# Designing a minibinder for a hemerythrin domain-containing protein

The target is a hemerythrin domain-containing protein from Sphingomonadaceae, and the sequence used may be just one domain of it. The site is a largely helical surface with short stretches of loop, rich in acidic side chains.

Target sequence: MQKYETLITEHDHLDMLAERLSLTVGGRPDVEAAVHARSSLSMALNDHIEREDRRLYDGLIRKRDDGSPAAAALFHESFADLAACWDAYLHDWDADCIGIDWASFAEETVMMMERLRARIAEENGLLYRRALPRGRTPLPSTA

Starting minibinder, 63 residues: SMTDSEGREKAKALQKQQAAGEITAEETLEKVDEIEAAIEDPAEQAAFIEFAKPRKRSVREEL

This is the structural model for those sequences.
């Protein structure tokens, strides 16, 4: 599998886990279900970030010869800012706090998932434009 | 002197105390306002205000 196709597959998985967490917090309060869904996403996200940094650095950023802007400049939000917000979100919302204030937890979770999924969509768009020869149909997302 | 991170830890402890019946909702709101005032750095204070806003709303709705 080409490394760009692998990243897209991982992005689809992360998007599915983010959607699952959003649906979980949109339902009746269920702290155990929310912690479990968030833990699954957090583990997958951490594994993905480590692989993506190596692949993006080597494949997209270091190999740009066509005069296009650096890949980092194409994102609405810096990776460092997103990562810092993710860490703060995890710290802010331990299981006790989730149980005490489900409404605020659910609201912040939906916002955090929207930011993550927007970042995933931006990365997919970049991978499509960089991976495809000029004049070919874009590759479909792998599911 | 107080950072956003320290303020968030204190606010979380206050919420847990309120949930345990150790302080009232009114006392919780007052103490959170004191934390906000104790954060001198404007960027840190702004971050704490945004953190606290939905949580203060939730506390007020319990009244």
């Amino acid at each position: 599998m080409q490394k760009y196709e692998t990243l897209i597959t991982e992005h689809d998985h992360l998007d599915m886990l983010a959607e699952r967490l959003s649906l979980t917090v949109g339902g009746r309060p269920d702290v155990e279900a929310a912690v479990h869904a968030r833990s699954s996403l957090s583990m997958a996200l951490n594994d993905h970030i480590e692989r993506e940094d190596r692949r993006l650095y080597d494949g997209l950023i270091r190999k740009r010869d066509d005069g296009s802007p650096a890949a980092a400049a194409l994102f609405h939000e810096s990776f460092a800012d997103l990562a810092a917000c993710w860490d703060a979100y995890l710290h802010d919302w331990d299981a006790d706090c989730i149980g005490i204030d489900w409404a605020s937890f659910a609201e912040e979770t939906v916002m955090m998932m929207e930011r993550l999924r927007a970042r995933i969509a931006e990365e997919n768009g970049l991978l499509y434009r960089r991976a495809l020869p000029r004049g070919r149909t874009p590759l479909p997302s792998t599911a | 002197s107080m950072t956003d991170s320290e303020g968030r830890e204190k606010a979380k402890a206050l919420q847990k105390q309120q949930a345990a019946g150790e302080i009232t909702a009114e006392e919780t709101l007052e103490k959170v306002d004191e934390i906000e005032a104790a954060i001198e750095d404007p960027a840190e204070q702004a971050a704490f205000i945004e953190f606290a806003k939905p949580r203060k709303r939730s506390v007020r709705e319990e009244l």

Nothing here is measured in a lab: the structures and the effects on binding are all computational predictions.

The binder's first helix lies against target His91, Asp92, Asp94, Asp96, Cys97 and Ile100. Its third helix meets target Asp92, Trp93, Asp101, Ser104, Glu107 and Glu108. Each mutant changes one binder residue and is compared with the current lead, which at first is the starting design.

## 1. Gln15Phe

Binder Gln15, in the first helix, rests against target Ile100. Replacing it with phenylalanine is predicted to strengthen binding, and this mutant becomes the current lead. A nonpolar ring seems a natural neighbour for isoleucine, but Phe15 only grazes Ile100, so the contacts leave the gain unexplained.

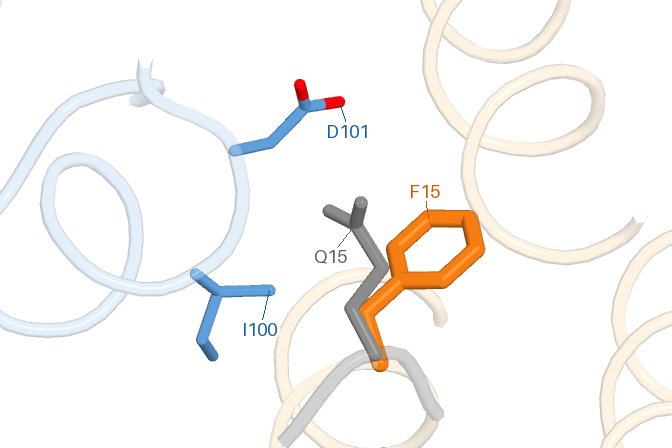
Gln15Phe near target Ile100 and Asp101, with the old side chain in gray, the new one in orange and target residues in blue. These views use one predicted model apiece and draw its polar contacts as dashes; the text follows the consensus of the predictions, so the two can differ.

## 2. Ala11Phe

Ala11, in the same helix, has no lasting contact with the target. With phenylalanine here, predicted affinity is much lower. The new ring finds no partner either, although binder Phe15 now lies against target Ile100 and Asp101. The extra bulk may disturb the binder's own packing, but the interface shows no clear cause.

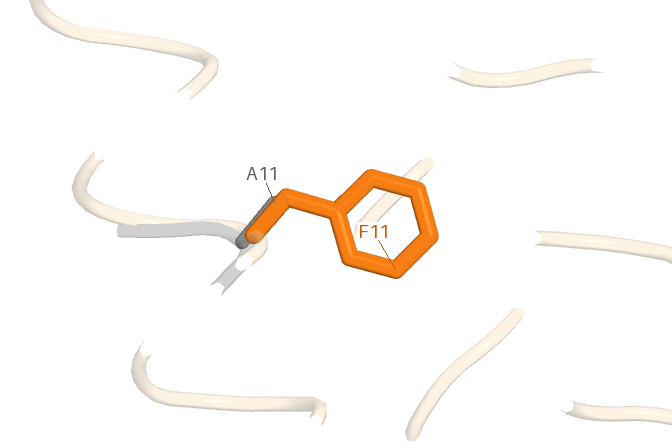
Ala11Phe, with no target residue near enough to draw.

## 3. Arg55Glu

In the third helix, Arg55 leans on target Trp93 and forms a salt bridge with Glu108. Glutamate is predicted to weaken binding sharply, and the mutant has no reliable docked arrangement. It probably suffers both from losing arginine's particular contacts and from bringing negative charge to an acidic surface.

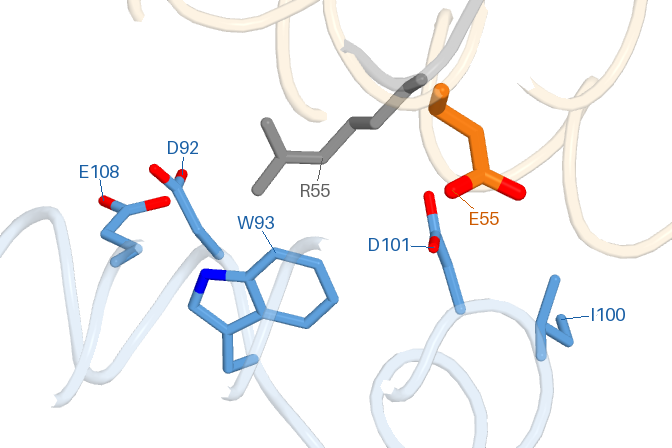
Arg55Glu overlaid on the earlier design's pose, with target Asp92, Trp93, Ile100, Asp101 and Glu108.

## 4. Ser58Gln

Ser58, also in the third helix, hydrogen-bonds to target Asp101 in the current lead. Changing it to glutamine gives a far lower predicted affinity, and the binder cannot be placed with confidence. Glutamine can donate hydrogen bonds too, but it may be too long for a gap that a short hydroxyl side chain spans.

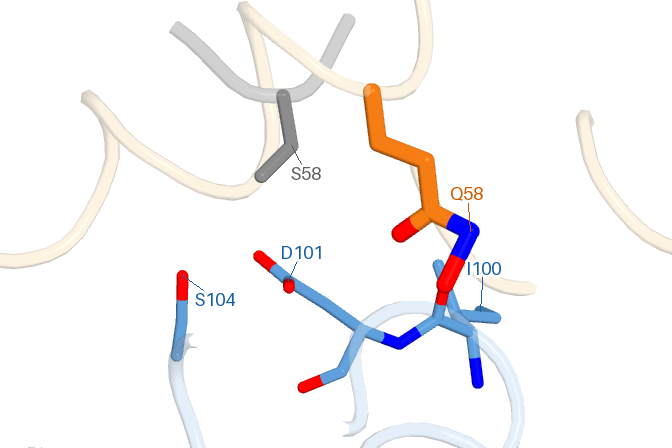
Ser58Gln beside target Ile100, Asp101 and Ser104.

## 5. Lys12Glu

From the first helix, Lys12 hydrogen-bonds to the backbone of target His91, sits against Asp92 and Cys97, and pairs with Asp94. Glutamate is predicted to weaken binding severely, leaving the pose uncertain. A carboxylate cannot replace lysine as a hydrogen-bond donor, and the nearby aspartates would likely repel it.

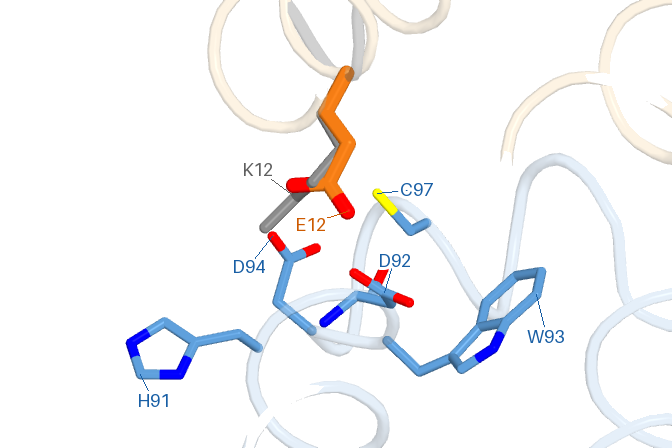
Lys12Glu superimposed on the earlier design's pose, among target His91, Asp92, Trp93, Asp94 and Cys97.

## 6. Asp4Asn

Asp4 sits at the start of the first helix and makes no consistent target contact. Predicted affinity is much lower with asparagine, which also stays clear of the target. The contacts offer no explanation, though aspartate often stabilizes the beginning of a helix and may do so here.

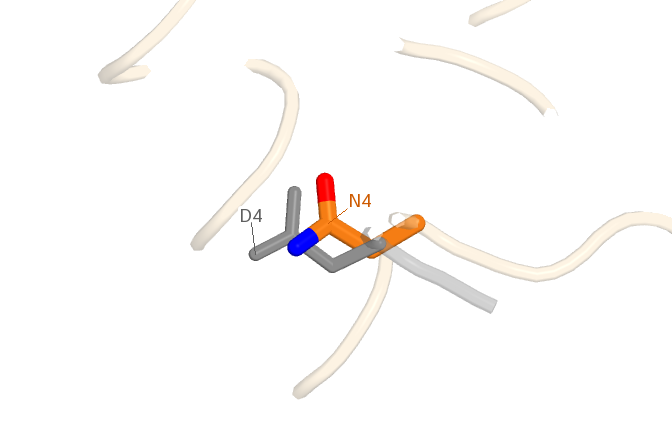
Asp4Asn, too far from the target for any of its residues to appear.

## 7. Ala19Ser

Further along the first helix, Ala19 sets its methyl group against target Ile100. Serine is predicted to weaken binding. The contact survives, so the likely cost lies in placing a polar hydroxyl against a hydrocarbon side chain that cannot hydrogen-bond with it.

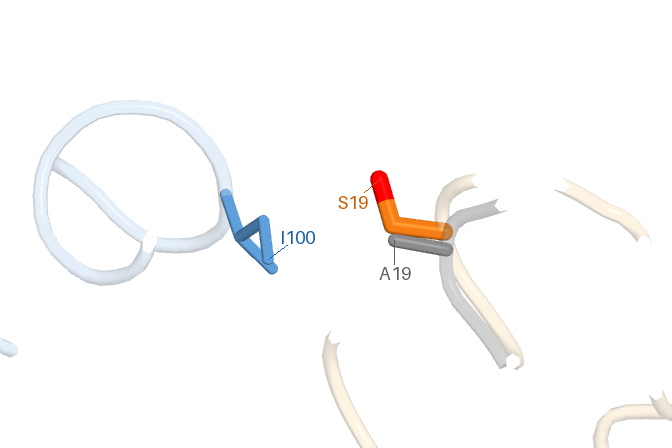
Ala19Ser next to target Ile100.

## 8. Val59Ile

Val59, in the third helix, has no regular partner on the target. Lengthening it to isoleucine leaves predicted affinity far lower. Ile59 gains no contact, but binder Arg55 abandons target Trp93 and Glu108 for a salt bridge with Asp101. The added bulk may act indirectly, by nudging that arginine away from the tryptophan.

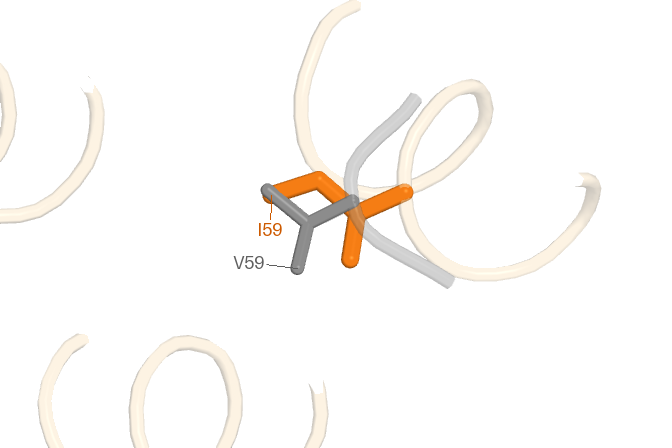
Val59Ile, with no target residue within drawing range.

## 9. Ser58Thr

This mutation swaps Ser58, the hydrogen-bond partner of target Asp101, for threonine. Predicted affinity is higher, and the mutant takes over as the current lead, carrying Phe15 with it. Thr58 keeps the hydrogen bond and also nestles against Asp101. Unlike glutamine, it preserves the hydroxyl's short reach, while its extra methyl probably makes the fit snugger.

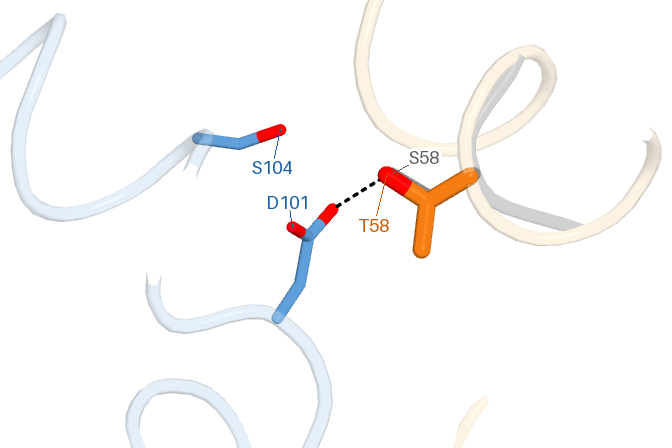
Ser58Thr with target Asp101 and Ser104.

## 10. Arg57Leu

Arg57 reaches from the third helix to form a salt bridge with target Glu107. Leucine is predicted to weaken binding greatly, and no dependable pose emerges. A nonpolar side chain has nothing to offer that carboxylate, which suggests the charge pair helps hold this helix in place.

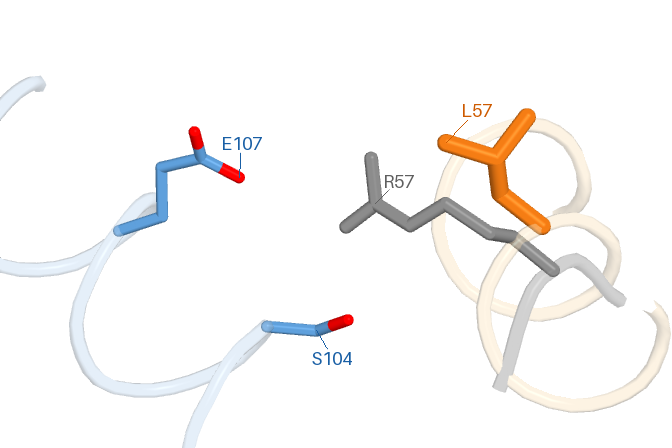
Arg57Leu near target Ser104 and Glu107.

## 11. Pro54Thr

Pro54, in the third helix, only brushes target Asp101, Ser104 and Glu108. With threonine in its place, predicted affinity is much lower. Thr54 makes the same faint contacts, while binder Arg55 trades its Glu108 salt bridge for a hydrogen bond to the backbone of target Asp92. Threonine may be too short and neutral to make up for that exchange.

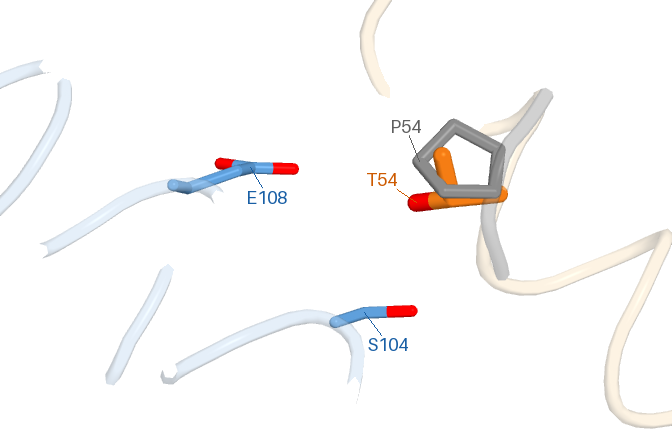
Pro54Thr facing target Ser104 and Glu108.

## 12. Arg57Ala

Here Arg57, which pairs with target Glu107, is trimmed to alanine. The change is predicted to weaken binding by a wide margin, and Ala57 makes no sustained target contact. Since small and bulky nonpolar residues both fare poorly, the missing salt bridge is a likelier cause than crowding.

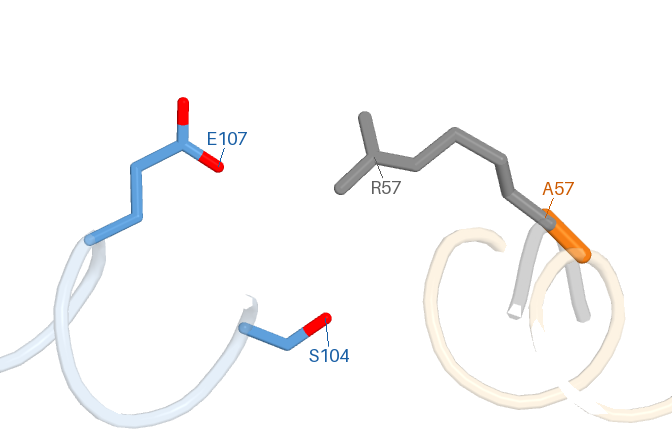
Arg57Ala alongside target Ser104 and Glu107.

## 13. Arg8Ser

Arg8, in the first helix, forms a salt bridge with target Asp92. Serine brings a far lower predicted affinity, and the binder's position becomes uncertain. The new side chain has neither charge nor reach, so this end of the helix probably loses an anchor.

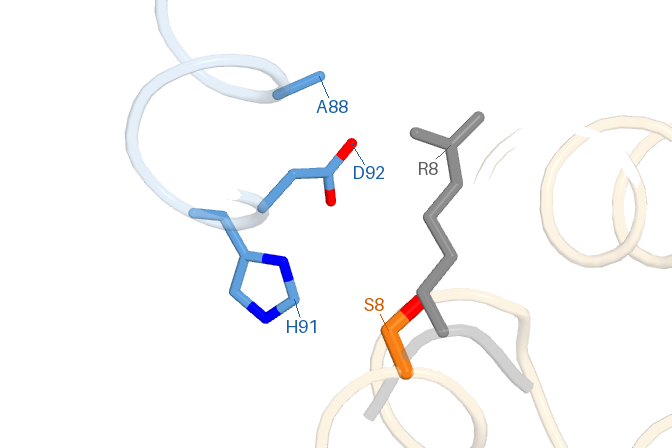
Arg8Ser near target Ala88, His91 and Asp92.

## 14. Pro54Arg

Pro54, with its glancing contacts to target Asp101, Ser104 and Glu108, now becomes arginine. This is predicted to strengthen binding, and Arg54 joins Phe15 and Thr58 in the current lead.

Arg54 lies along target Ser104, Glu107 and Glu108 and forms salt bridges with both glutamates. Binder Arg55 again gives up Glu108 for the backbone of Asp92, just as it does with Thr54. The likely difference is that arginine has the length and charge to take over the vacated glutamate.

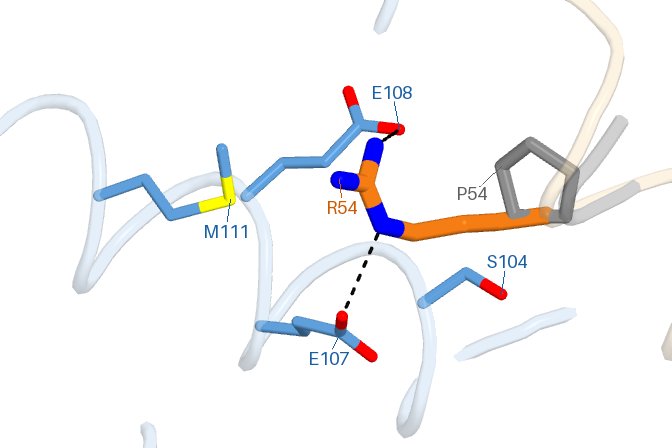
Pro54Arg with target Ser104, Glu107, Glu108 and Met111.

## 15. Arg55Lys

In the current lead, Arg55 rests on target Trp93 and hydrogen-bonds to the backbone of Asp92. Lysine is predicted to weaken binding drastically, with no trustworthy pose. Positive charge alone therefore seems insufficient. Arginine's flat guanidinium group can lie against other side chains while donating hydrogen bonds, a combination that both lysine and glutamate lack.

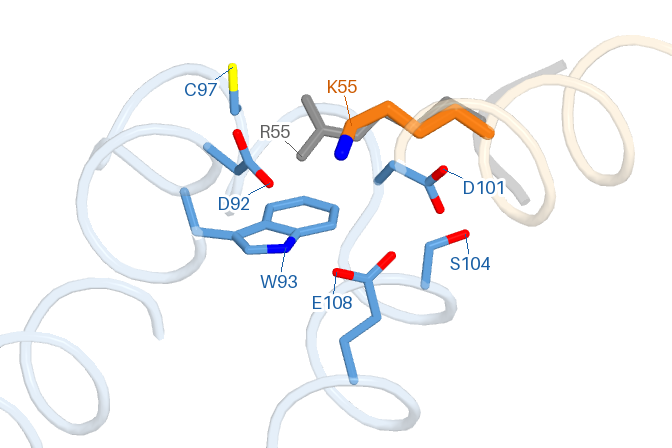
Arg55Lys amid target Asp92, Trp93, Cys97, Asp101, Ser104 and Glu108.

## 16. Phe51Arg

Phe51, in the third helix, presses against target Asp92. Predicted affinity is much lower with arginine, which merely skims target Cys85, Ala88, Asp92 and Glu108.

Elsewhere, binder Arg55 loses its hydrogen bond to the Asp92 backbone and pairs with target Asp101. Binder Lys16 leaves target Asp96, and binder Glu9 gains a hydrogen bond to target His91. The ring probably supplies a firm shape that a flexible, charged side chain cannot, even beside an aspartate.

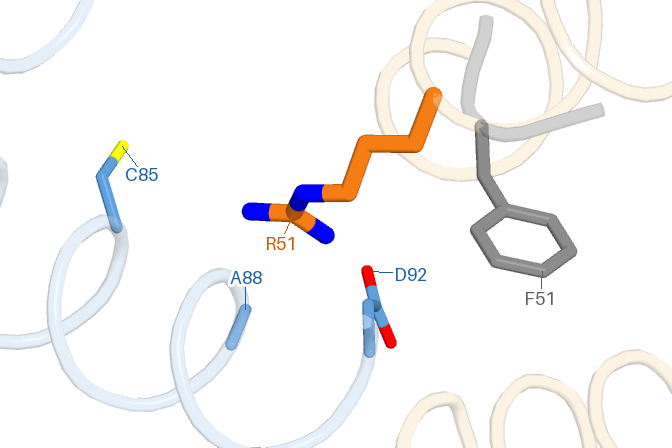
Phe51Arg near target Cys85, Ala88 and Asp92.

## 17. Glu61Ala

Glu61 lies near the end of the third helix, without a persistent target contact. Alanine leaves predicted affinity essentially unchanged, so the current lead keeps its glutamate. Ala61 also stays off the target, and removing a negative charge outside the interface appears to matter little here.

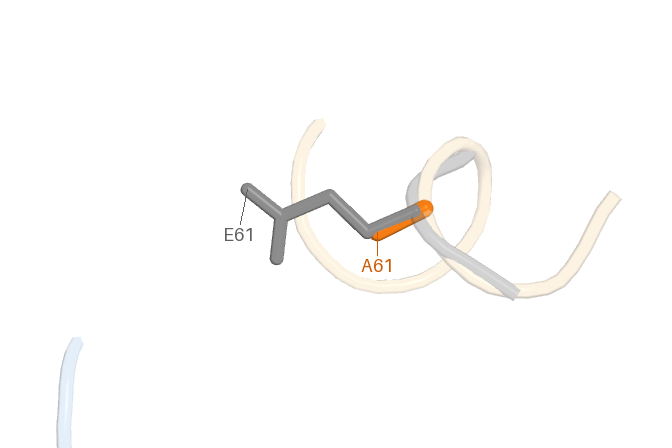
Glu61Ala, with no target residue close enough to show.

## 18. Arg8Lys

Arg8, the salt-bridge partner of target Asp92, is exchanged for lysine. Predicted affinity is about the same, and the current lead retains arginine. Lys8 keeps the salt bridge and also rests against Asp92, a packing contact that binder Lys12 loses, while binder Lys16 gains a salt bridge with target Asp96. Set beside the serine result, this suggests that either long, positive side chain will serve.

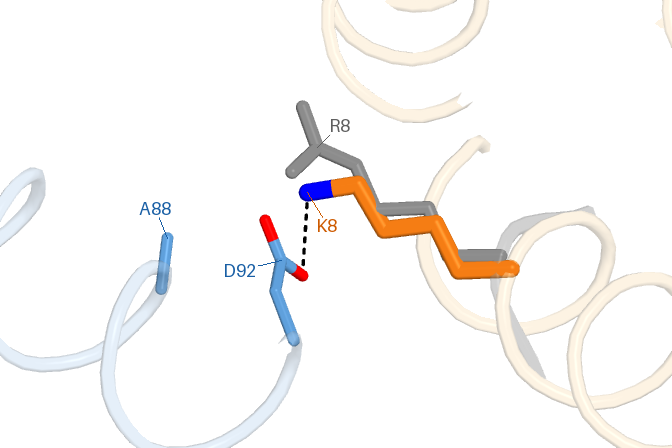
Arg8Lys beside target Ala88 and Asp92.

## 19. Ala19Asp

Ala19, which touches target Ile100, is replaced by aspartate. The mutation is predicted to weaken binding substantially. Asp19 still contacts Ile100, but now presses a charge against a nonpolar side chain on an already acidic surface. Together with the milder loss from serine, this points to a growing penalty as the position becomes more polar.

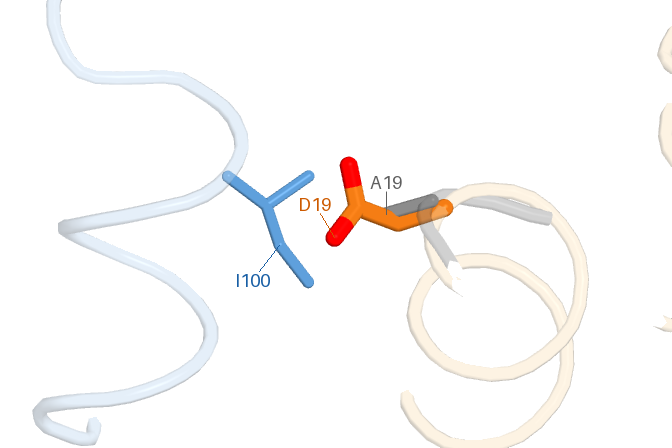
Ala19Asp against target Ile100.

## The final design

The best design overall is mutant 14, which combines Gln15Phe, Ser58Thr and Pro54Arg. Its predicted affinity is much higher than the starting design's, and its interface is modelled with confidence.

Final sequence: SMTDSEGREKAKALFKQQAAGEITAEETLEKVDEIEAAIEDPAEQAAFIEFAKRRKRTVREEL

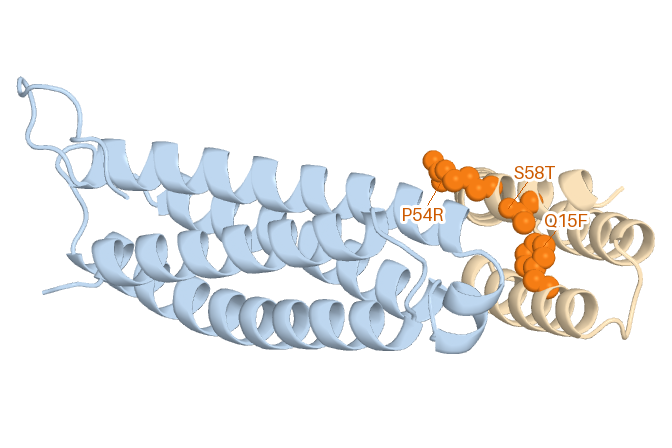
The final complex, with the target in pale blue, the binder in pale orange and side chains that differ from the start as orange spheres.

## What this target wants from a binder

The predictions favor long, positive side chains aimed at specific carboxylates. On the first helix, binder position 8 takes arginine or lysine to pair with target Asp92. Lys12 and Lys16 both engage target Asp94, though position 16 is untested. On the third helix, Arg54 bridges target Glu107 and Glu108, and Arg57 also holds Glu107. Position 55 appears to need arginine itself, against target Trp93 and the Asp92 backbone.

Between these charges, the predictions favor a close fit: Phe51 on target Asp92, a small nonpolar Ala19 on Ile100, and a short hydroxyl side chain at 58 for Asp101, with threonine ahead of serine. Phenylalanine is preferred to glutamine at 15, although it makes little direct contact.

They argue against acidic residues at 12, 19 and 55, loss of charge at 8 or 57, a long side chain at 58, and arginine at 51. Positions off the interface also call for care: alanine is tolerated at 61, but the mutations tried at 4, 11 and 59 are all predicted to weaken binding sharply.